# A nanobody against a Glomeraceae Protein lines homolog

The nanobody covered a surface of the target, a Protein lines homolog from Glomeraceae, formed by two helical stretches and their adjoining loops. One stretch presented serine and aspartate side chains, while the other offered leucines and a lysine. All structures and outcomes described here came from computed predictions, not from measurement.

Target sequence: MESVSLQMNHILNHFTSHDFFLRFLISTGFNHSILLDFIISNETNFLEFLLKYCKYLEQDISQFFIICKKFDKKNSEMENCAEQVLRVFNCLIQSIQSLMEKKLFPYNATSLIKRLKKVELCLKEVIYNN

Starting binder: QVQLVESGGGLVQAGGSLRLSCAASGITDSNYHTGWYRQAPGKERELVAGITGSRHTAYYADSVKGRFTISRDNAKNTVYLQMNSLKPEDTAVYYCAALNSINPDDFYWGQGTQVTVSS

Here is the predicted structure of the unmutated complex.
Amino acid sequence: MESVSLQMNHILNHFTSHDFFLRFLISTGFNHSILLDFIISNETNFLEFLLKYCKYLEQDISQFFIICKKFDKKNSEMENCAEQVLRVFNCLIQSIQSLMEKKLFPYNATSLIKRLKKVELCLKEVIYNN
Amino acid sequence: QVQLVESGGGLVQAGGSLRLSCAASGITDSNYHTGWYRQAPGKERELVAGITGSRHTAYYADSVKGRFTISRDNAKNTVYLQMNSLKPEDTAVYYCAALNSINPDDFYWGQGTQVTVSS
């Protein structure tokens, strides 16, 4: 993204890109709490993006892992990008469930949890069982 | 160990303001979320407002939006609830609570502080 002219019309295309999602996670330090803030703030673009991207990730899991390996090769400090992504999903699911159980979550996130759990399962199956 | 101490409750006339404080000790990371809850006699305890630990994202029950503001002072490890335009129906015991979102056994309550709004 080197040109100013790319910023508005191409943002949505980046929201369905594994590269873009991974760069976002790296920018947070793989910190699920930052994602949780975006989910809780009720920023409609992020929640909608996350739900759509999770569905895309499930359907394109093989390409996701190829891109993860490219990130592993480019940064010697980043070990096993895919496992870090799995941990982010695991912690995010656990956090949302805990907050809902204590009535400390601002809306009903049952559908979001179902989507996140599907991604978590897909990631686990490739990481541990293939 | 997390300990929470509320203060700032009291008696106030309708239309008035109060500021509640929840002083915390033992909160050491951004995984803790803090909430203010209230319980009126004969009613279930309900969430009033919440604030996240990492970016201080605030959220509110519909009944208090625009009147109440939750905030956090990291230097004092204290969460505040500024309550404006108070109504008699805001009368309740107000409790703060903190949850470590990745460890649900780490959930702590304060002792509660009474807020009474007279007409």

Residues are numbered sequentially along each chain, not by an antibody scheme. In the starting model, the binder's CDR2 loop gathered around target Asp37, its CDR3 loop lay against target His32 and the helix from Ser95 to Lys102, and its framework met target Leu104.

1. With Arg55Ala/Thr57Asn/Ser101Lys, the target was predicted to be held far more weakly than by the starting design. Binder Arg55 and Thr57 had hydrogen-bonded to target Asp37, and binder Ser101 to target Ser95 and Ser98. The variant could not be placed reliably, and no single change could be blamed.

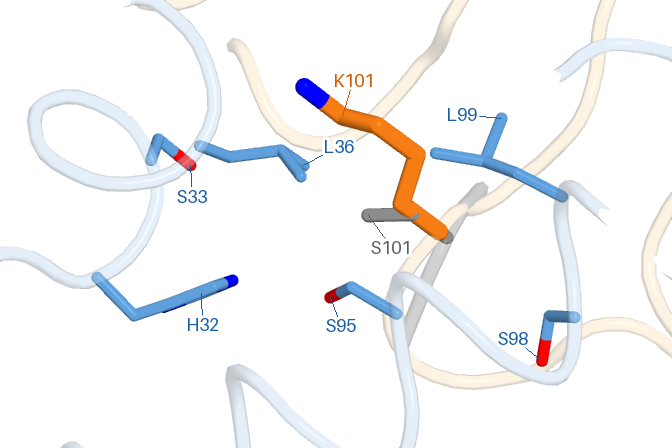
Ser101Lys is laid onto the earlier pose near target His32, Ser95 and Leu99, with the old side chain gray, the new one orange and target residues blue. Only one of the repeated predictions is pictured each time, with dashes for its possible hydrogen bonds; the description keeps to bonds found in a majority of the models.

2. Tyr59Ala greatly weakened predicted binding relative to the start. The tyrosine had packed against target Ile40, Leu104 and Pro106 and hydrogen-bonded to the Leu104 backbone. Alanine has neither ring nor hydroxyl, which probably explained why no dependable pose emerged.

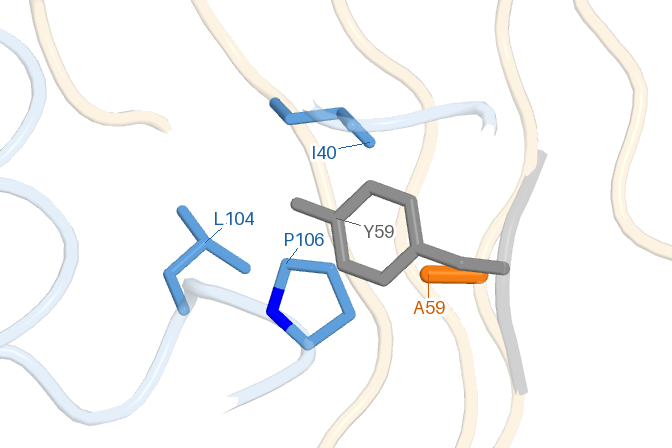
Tyr59Ala is laid onto the earlier pose beside target Ile40, Leu104 and Pro106.

3. With Arg55Leu, predicted binding improved, and this became the best design so far. Both residues rested against target Asp37 and hydrogen-bonded to it through their backbone, an interaction that needs no particular side chain. These unchanged contacts did not explain the gain.

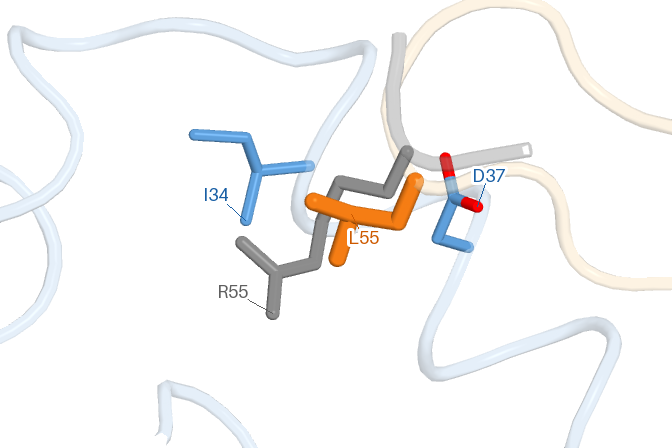
Arg55Leu is shown with target Ile34 and Asp37.

4. Adding Ser101Val gave a better predicted binder and was carried forward. Serine had hydrogen-bonded to target Ser95; valine instead packed against target Ser33, Leu36 and Leu99, its backbone bonding to target His32. Binder Ser54 also replaced binder Asn31 as a hydrogen-bond partner of target Ser33. A small hydrophobic side chain plausibly suited the neighboring leucines.

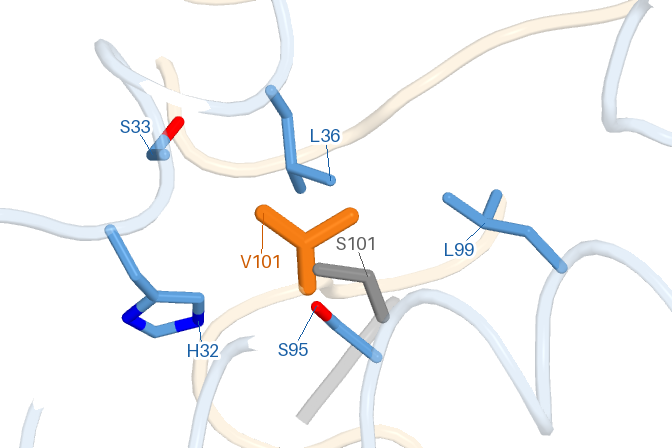
Ser101Val is shown among target His32, Ser33, Leu36, Ser95 and Leu99.

5. The computed effect of Tyr59Val was strongly unfavorable, and the change was dropped. No reliable complex formed in the model. Although hydrophobic, valine was probably too short to span target Ile40, Leu104 and Pro106, and its side chain could not hydrogen-bond to the Leu104 backbone.

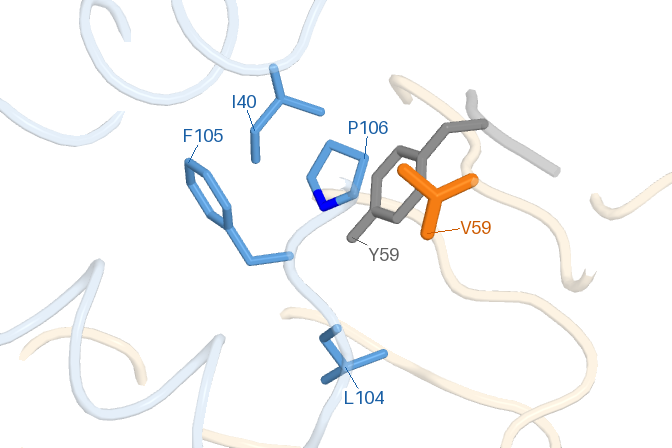
Tyr59Val is shown with target Ile40, Leu104, Phe105 and Pro106.

6. With Ser54Ala, the target was expected to be held about as tightly, so the best design so far stood. Alanine gave up the hydrogen bond to target Ser33 but packed against Ser33 and Ile34, while the backbone of binder Thr57 gained a bond to target Asp37. The hydroxyl appeared dispensable.

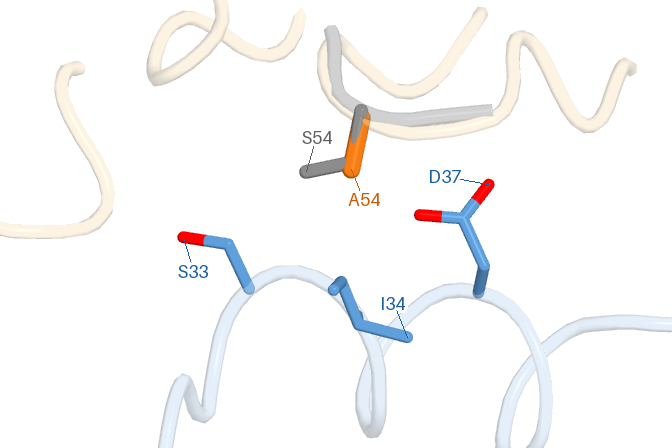
Ser54Ala is shown with target Ser33, Ile34 and Asp37.

7. Thr34Gly weakened predicted binding relative to the best design so far and was not kept. Either residue at this CDR1 position only grazed target Leu104. Nearby, binder His33 traded target Leu36 for Leu104, and binder Val101 lost target Leu99. Glycine's flexibility may have loosened the support for these side chains.

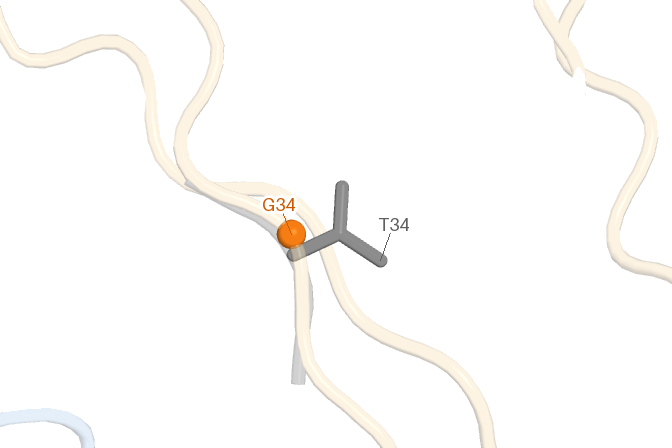
Thr34Gly is shown with no target residue close enough to draw.

8. With Ser54Ala/Leu55Arg/Ile102Phe, predicted binding held roughly steady, and the set was not adopted. The restored arginine formed salt bridges with target Asp37 and Glu43, and alanine again lost the bond to target Ser33. Phenylalanine reached target Asn31, His32 and Ser33, where isoleucine had met only His32. The added contacts brought no net benefit, perhaps because the changes offset one another.

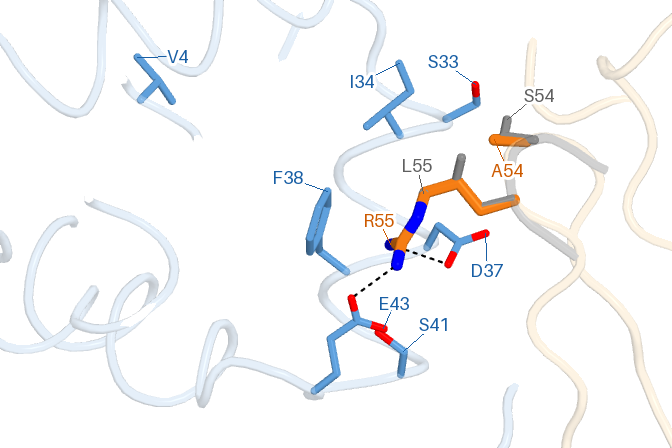
Leu55Arg and Ser54Ala are shown with target Ser33, Ile34, Asp37, Phe38 and Glu43.

9. The Ser54Thr/Tyr59Thr/Ile102Ala design was predicted to be a far poorer binder and was set aside. Binder Thr54 gained hydrogen bonding to target Asp37 as binder Thr57 lost it. Thr59 kept only target Pro106, and Ala102 scarcely reached target His32. Given the earlier results, losing the tyrosine was a likely cause, though this design did not isolate it.

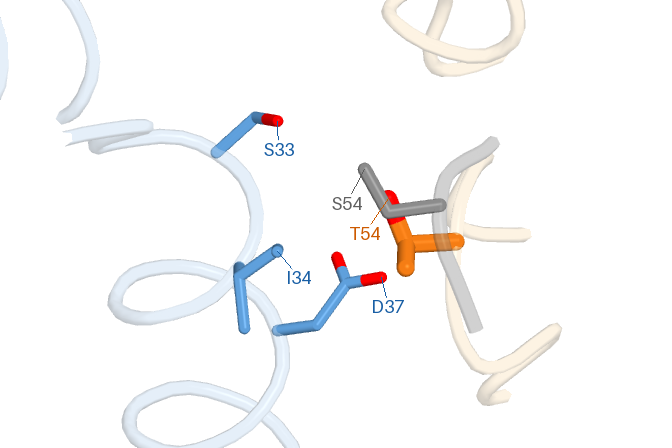
Ser54Thr is shown with target Ser33, Ile34 and Asp37.

10. Ser30Asn/Gly53Pro/Ile102Phe had a favorable computed effect and became the best design so far. Binder Phe102 lay against target Ser33 as well as His32, whereas Pro53 only brushed target Ser33 and Asn30 made no lasting contact. Elsewhere, binder Thr57 gained a backbone bond to target Asp37, binder His33 moved from target Leu36 to Leu104, and binder Val101 lost target Leu99. The broader ring or a proline-stiffened CDR2 might have helped, but their contributions could not be separated.

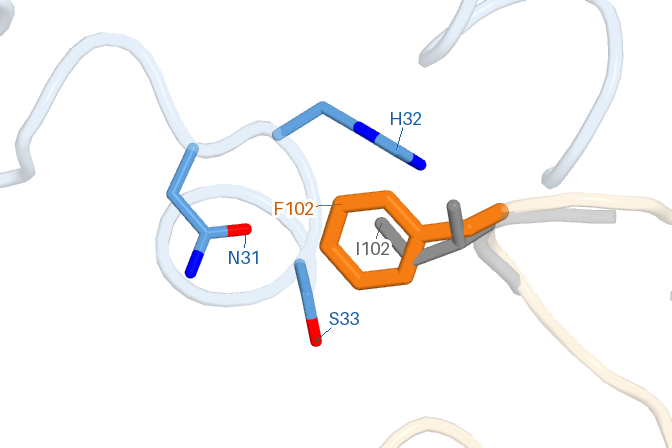
Ile102Phe is shown with target Asn31, His32 and Ser33.

11. With Tyr59Asn, the target was predicted to be held far more weakly, so tyrosine stayed. Asparagine touched target Pro106 but lost Ile40 and Leu104, including the backbone hydrogen bond. A short polar side chain apparently could not replace the ring, despite a new contact between binder Pro104 and target Ser98.

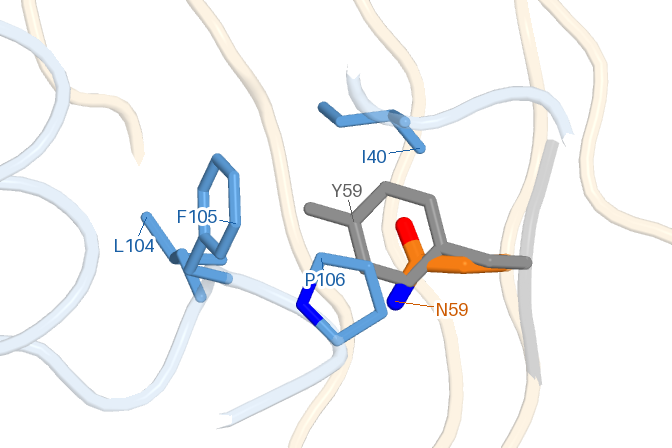
Tyr59Asn is shown with target Ile40, Leu104, Phe105 and Pro106.

12. His33Trp sharply weakened modelled binding relative to the best design so far and was discarded. Both rings packed against target Leu99 and Leu104, so the contacts did not account for the loss. The larger indole may have fitted the space poorly.

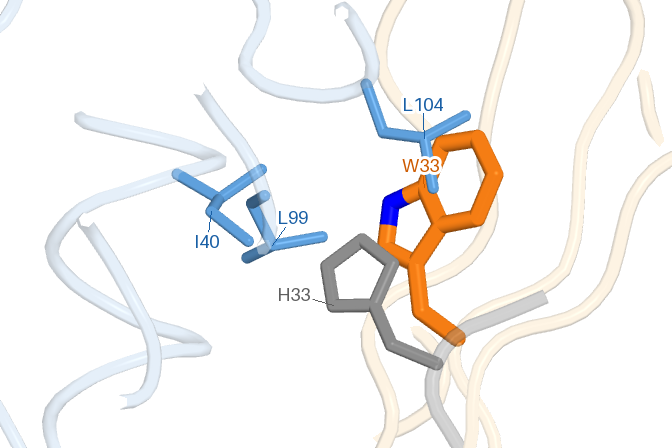
His33Trp is shown with target Ile40, Leu99 and Leu104.

13. With Leu99Tyr in the binder, predicted binding fell steeply, and leucine was retained. The tyrosine kept contact with target Leu99 but exchanged target Ser98 for Leu104. Binder His33 lost both of its leucine partners, and binder Tyr37 switched its hydrogen bond from the backbone of target Lys102 to that of Leu104. The bulkier residue seemed to displace its neighbors.

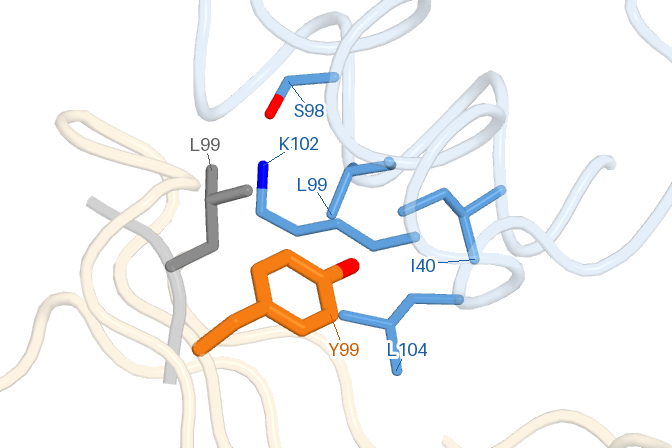
Binder Leu99Tyr is shown with target Ser98, Leu99, Lys102 and Leu104.

14. The Gly35Ser/Ser54Arg/Phe107Ile design was computed to be a severely impaired binder, with no trustworthy pose, and was dropped. Binder Gly35 had lain just within reach of target Leu104, Ser54 against target Ser33 and Ile34, and Phe107 against target Lys102. Crowding at either small residue or loss of aromatic packing on the lysine could have been responsible.

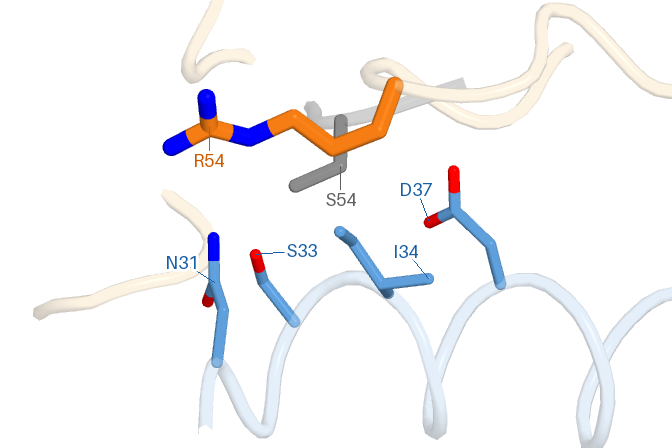
Ser54Arg is shown with target Asn31, Ser33, Ile34 and Asp37.

15. The predicted effect of Thr34Pro was strongly unfavorable, and threonine stayed. Although this position hardly met the target, binder His33 lost target Leu99 and Leu104, and binder Tyr37 lost its bond to target Lys102. New contacts, including a salt bridge from binder Glu44 to target Lys103, did not compensate. Proline, which lacks an amide hydrogen, probably distorted the supporting backbone.

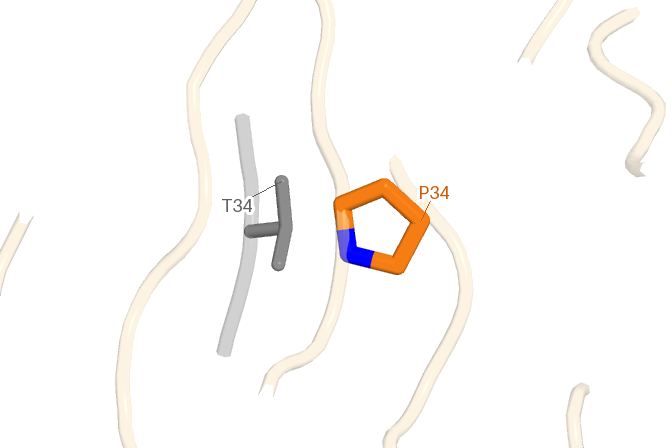
Thr34Pro is shown with no target residue near enough to draw.

16. With Ser54Ala, now beside Pro53, the target was expected to be held about equally tightly, and serine was kept. Alanine preserved the packing on target Ser33 and Ile34 without the hydrogen bond, again suggesting that this bond contributed little.

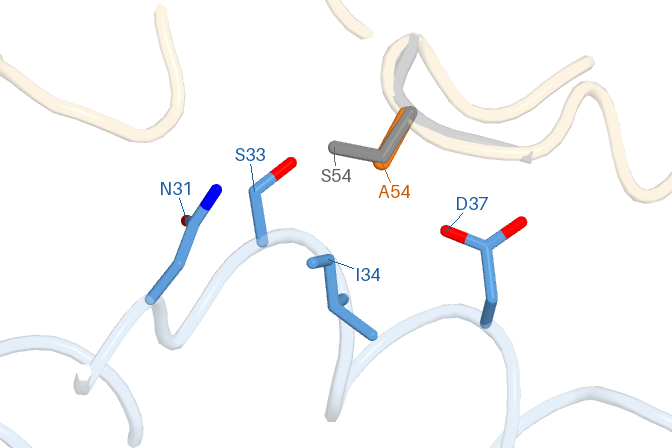
Ser54Ala is shown with target Asn31, Ser33, Ile34 and Asp37.

17. Gly35Glu/Tyr59Phe/Phe102Leu greatly weakened predicted binding, gave no reliable pose and was not adopted. The set put a charge near hydrophobic target Leu104, removed the hydroxyl that had bonded to its backbone, and took the ring away from target His32 and Ser33. Whether phenylalanine alone could serve at binder position 59 remained unknown.

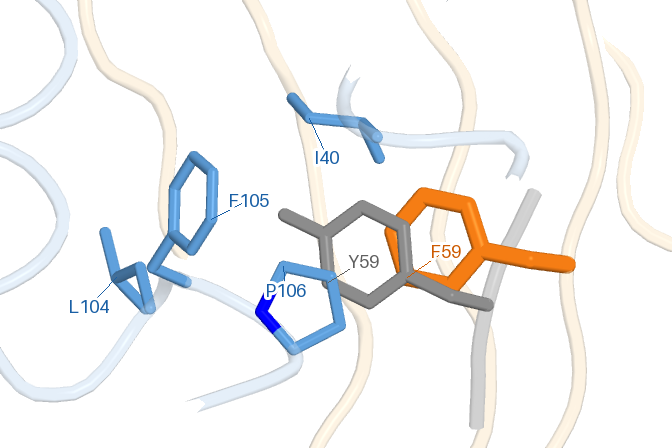
Tyr59Phe is shown with target Ile40, Leu104, Phe105 and Pro106.

18. With Leu55Asn, predicted binding weakened, and leucine stayed. Leucine had packed against target Asp37 and Phe38 and made a backbone bond to Asp37, whereas asparagine held no steady contact. Binder Ser54 also left target Ser33 and Ile34 for Asp37. Leucine and arginine both offer more nonpolar surface than asparagine, which may have helped seat the loop.

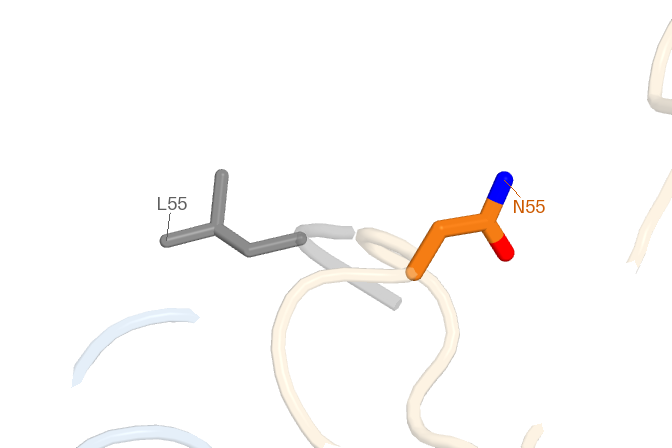
Leu55Asn is shown with the old binder laid onto the new pose and no target residue close enough to draw.

The best design overall was design 10, which carried Ser30Asn/Gly53Pro/Arg55Leu/Ser101Val/Ile102Phe. It was predicted to bind far better than the start, with a confidently modelled interface.

Final binder: QVQLVESGGGLVQAGGSLRLSCAASGITDNNYHTGWYRQAPGKERELVAGITPSLHTAYYADSVKGRFTISRDNAKNTVYLQMNSLKPEDTAVYYCAALNVFNPDDFYWGQGTQVTVSS

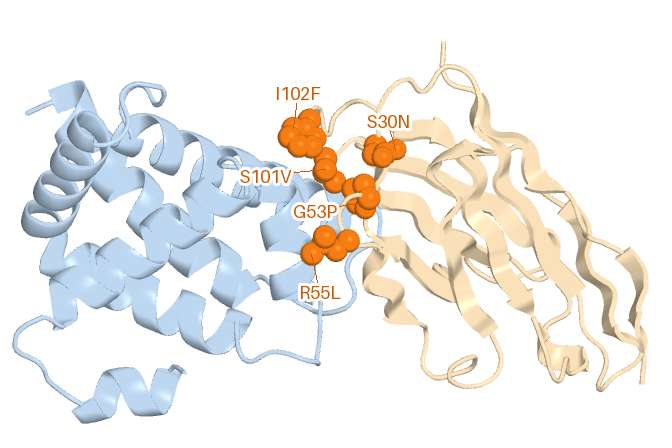
The final complex is shown with the target pale blue, the binder pale orange and the side chains that differ from the start as orange spheres.

Against this target, the predictions favored a binder that covered the hydrophobic patch around target Leu104 while hydrogen-bonding to target Asp37. At the patch, they favored tyrosine at binder position 59, and every design lacking it fared far worse. Binder His33, Tyr37, Leu47 and Leu99 completed the cover, with Phe107 against target Lys102. Target Asp37 was held by binder Thr52, Thr57 and the backbone of position 55, where leucine outperformed arginine and asparagine.

Near target His32 and Ser33, the predictions favored a small hydrophobic valine at binder position 101 and accepted serine or alanine at 54. Binder Phe102 belonged to an improvement only together with Asn30 and Pro53. The changes to avoid in the binder were smaller residues at 59, larger aromatic ones at 33 or 99, and glycine or proline at 34, a position that seemed to support the interface while scarcely touching the target.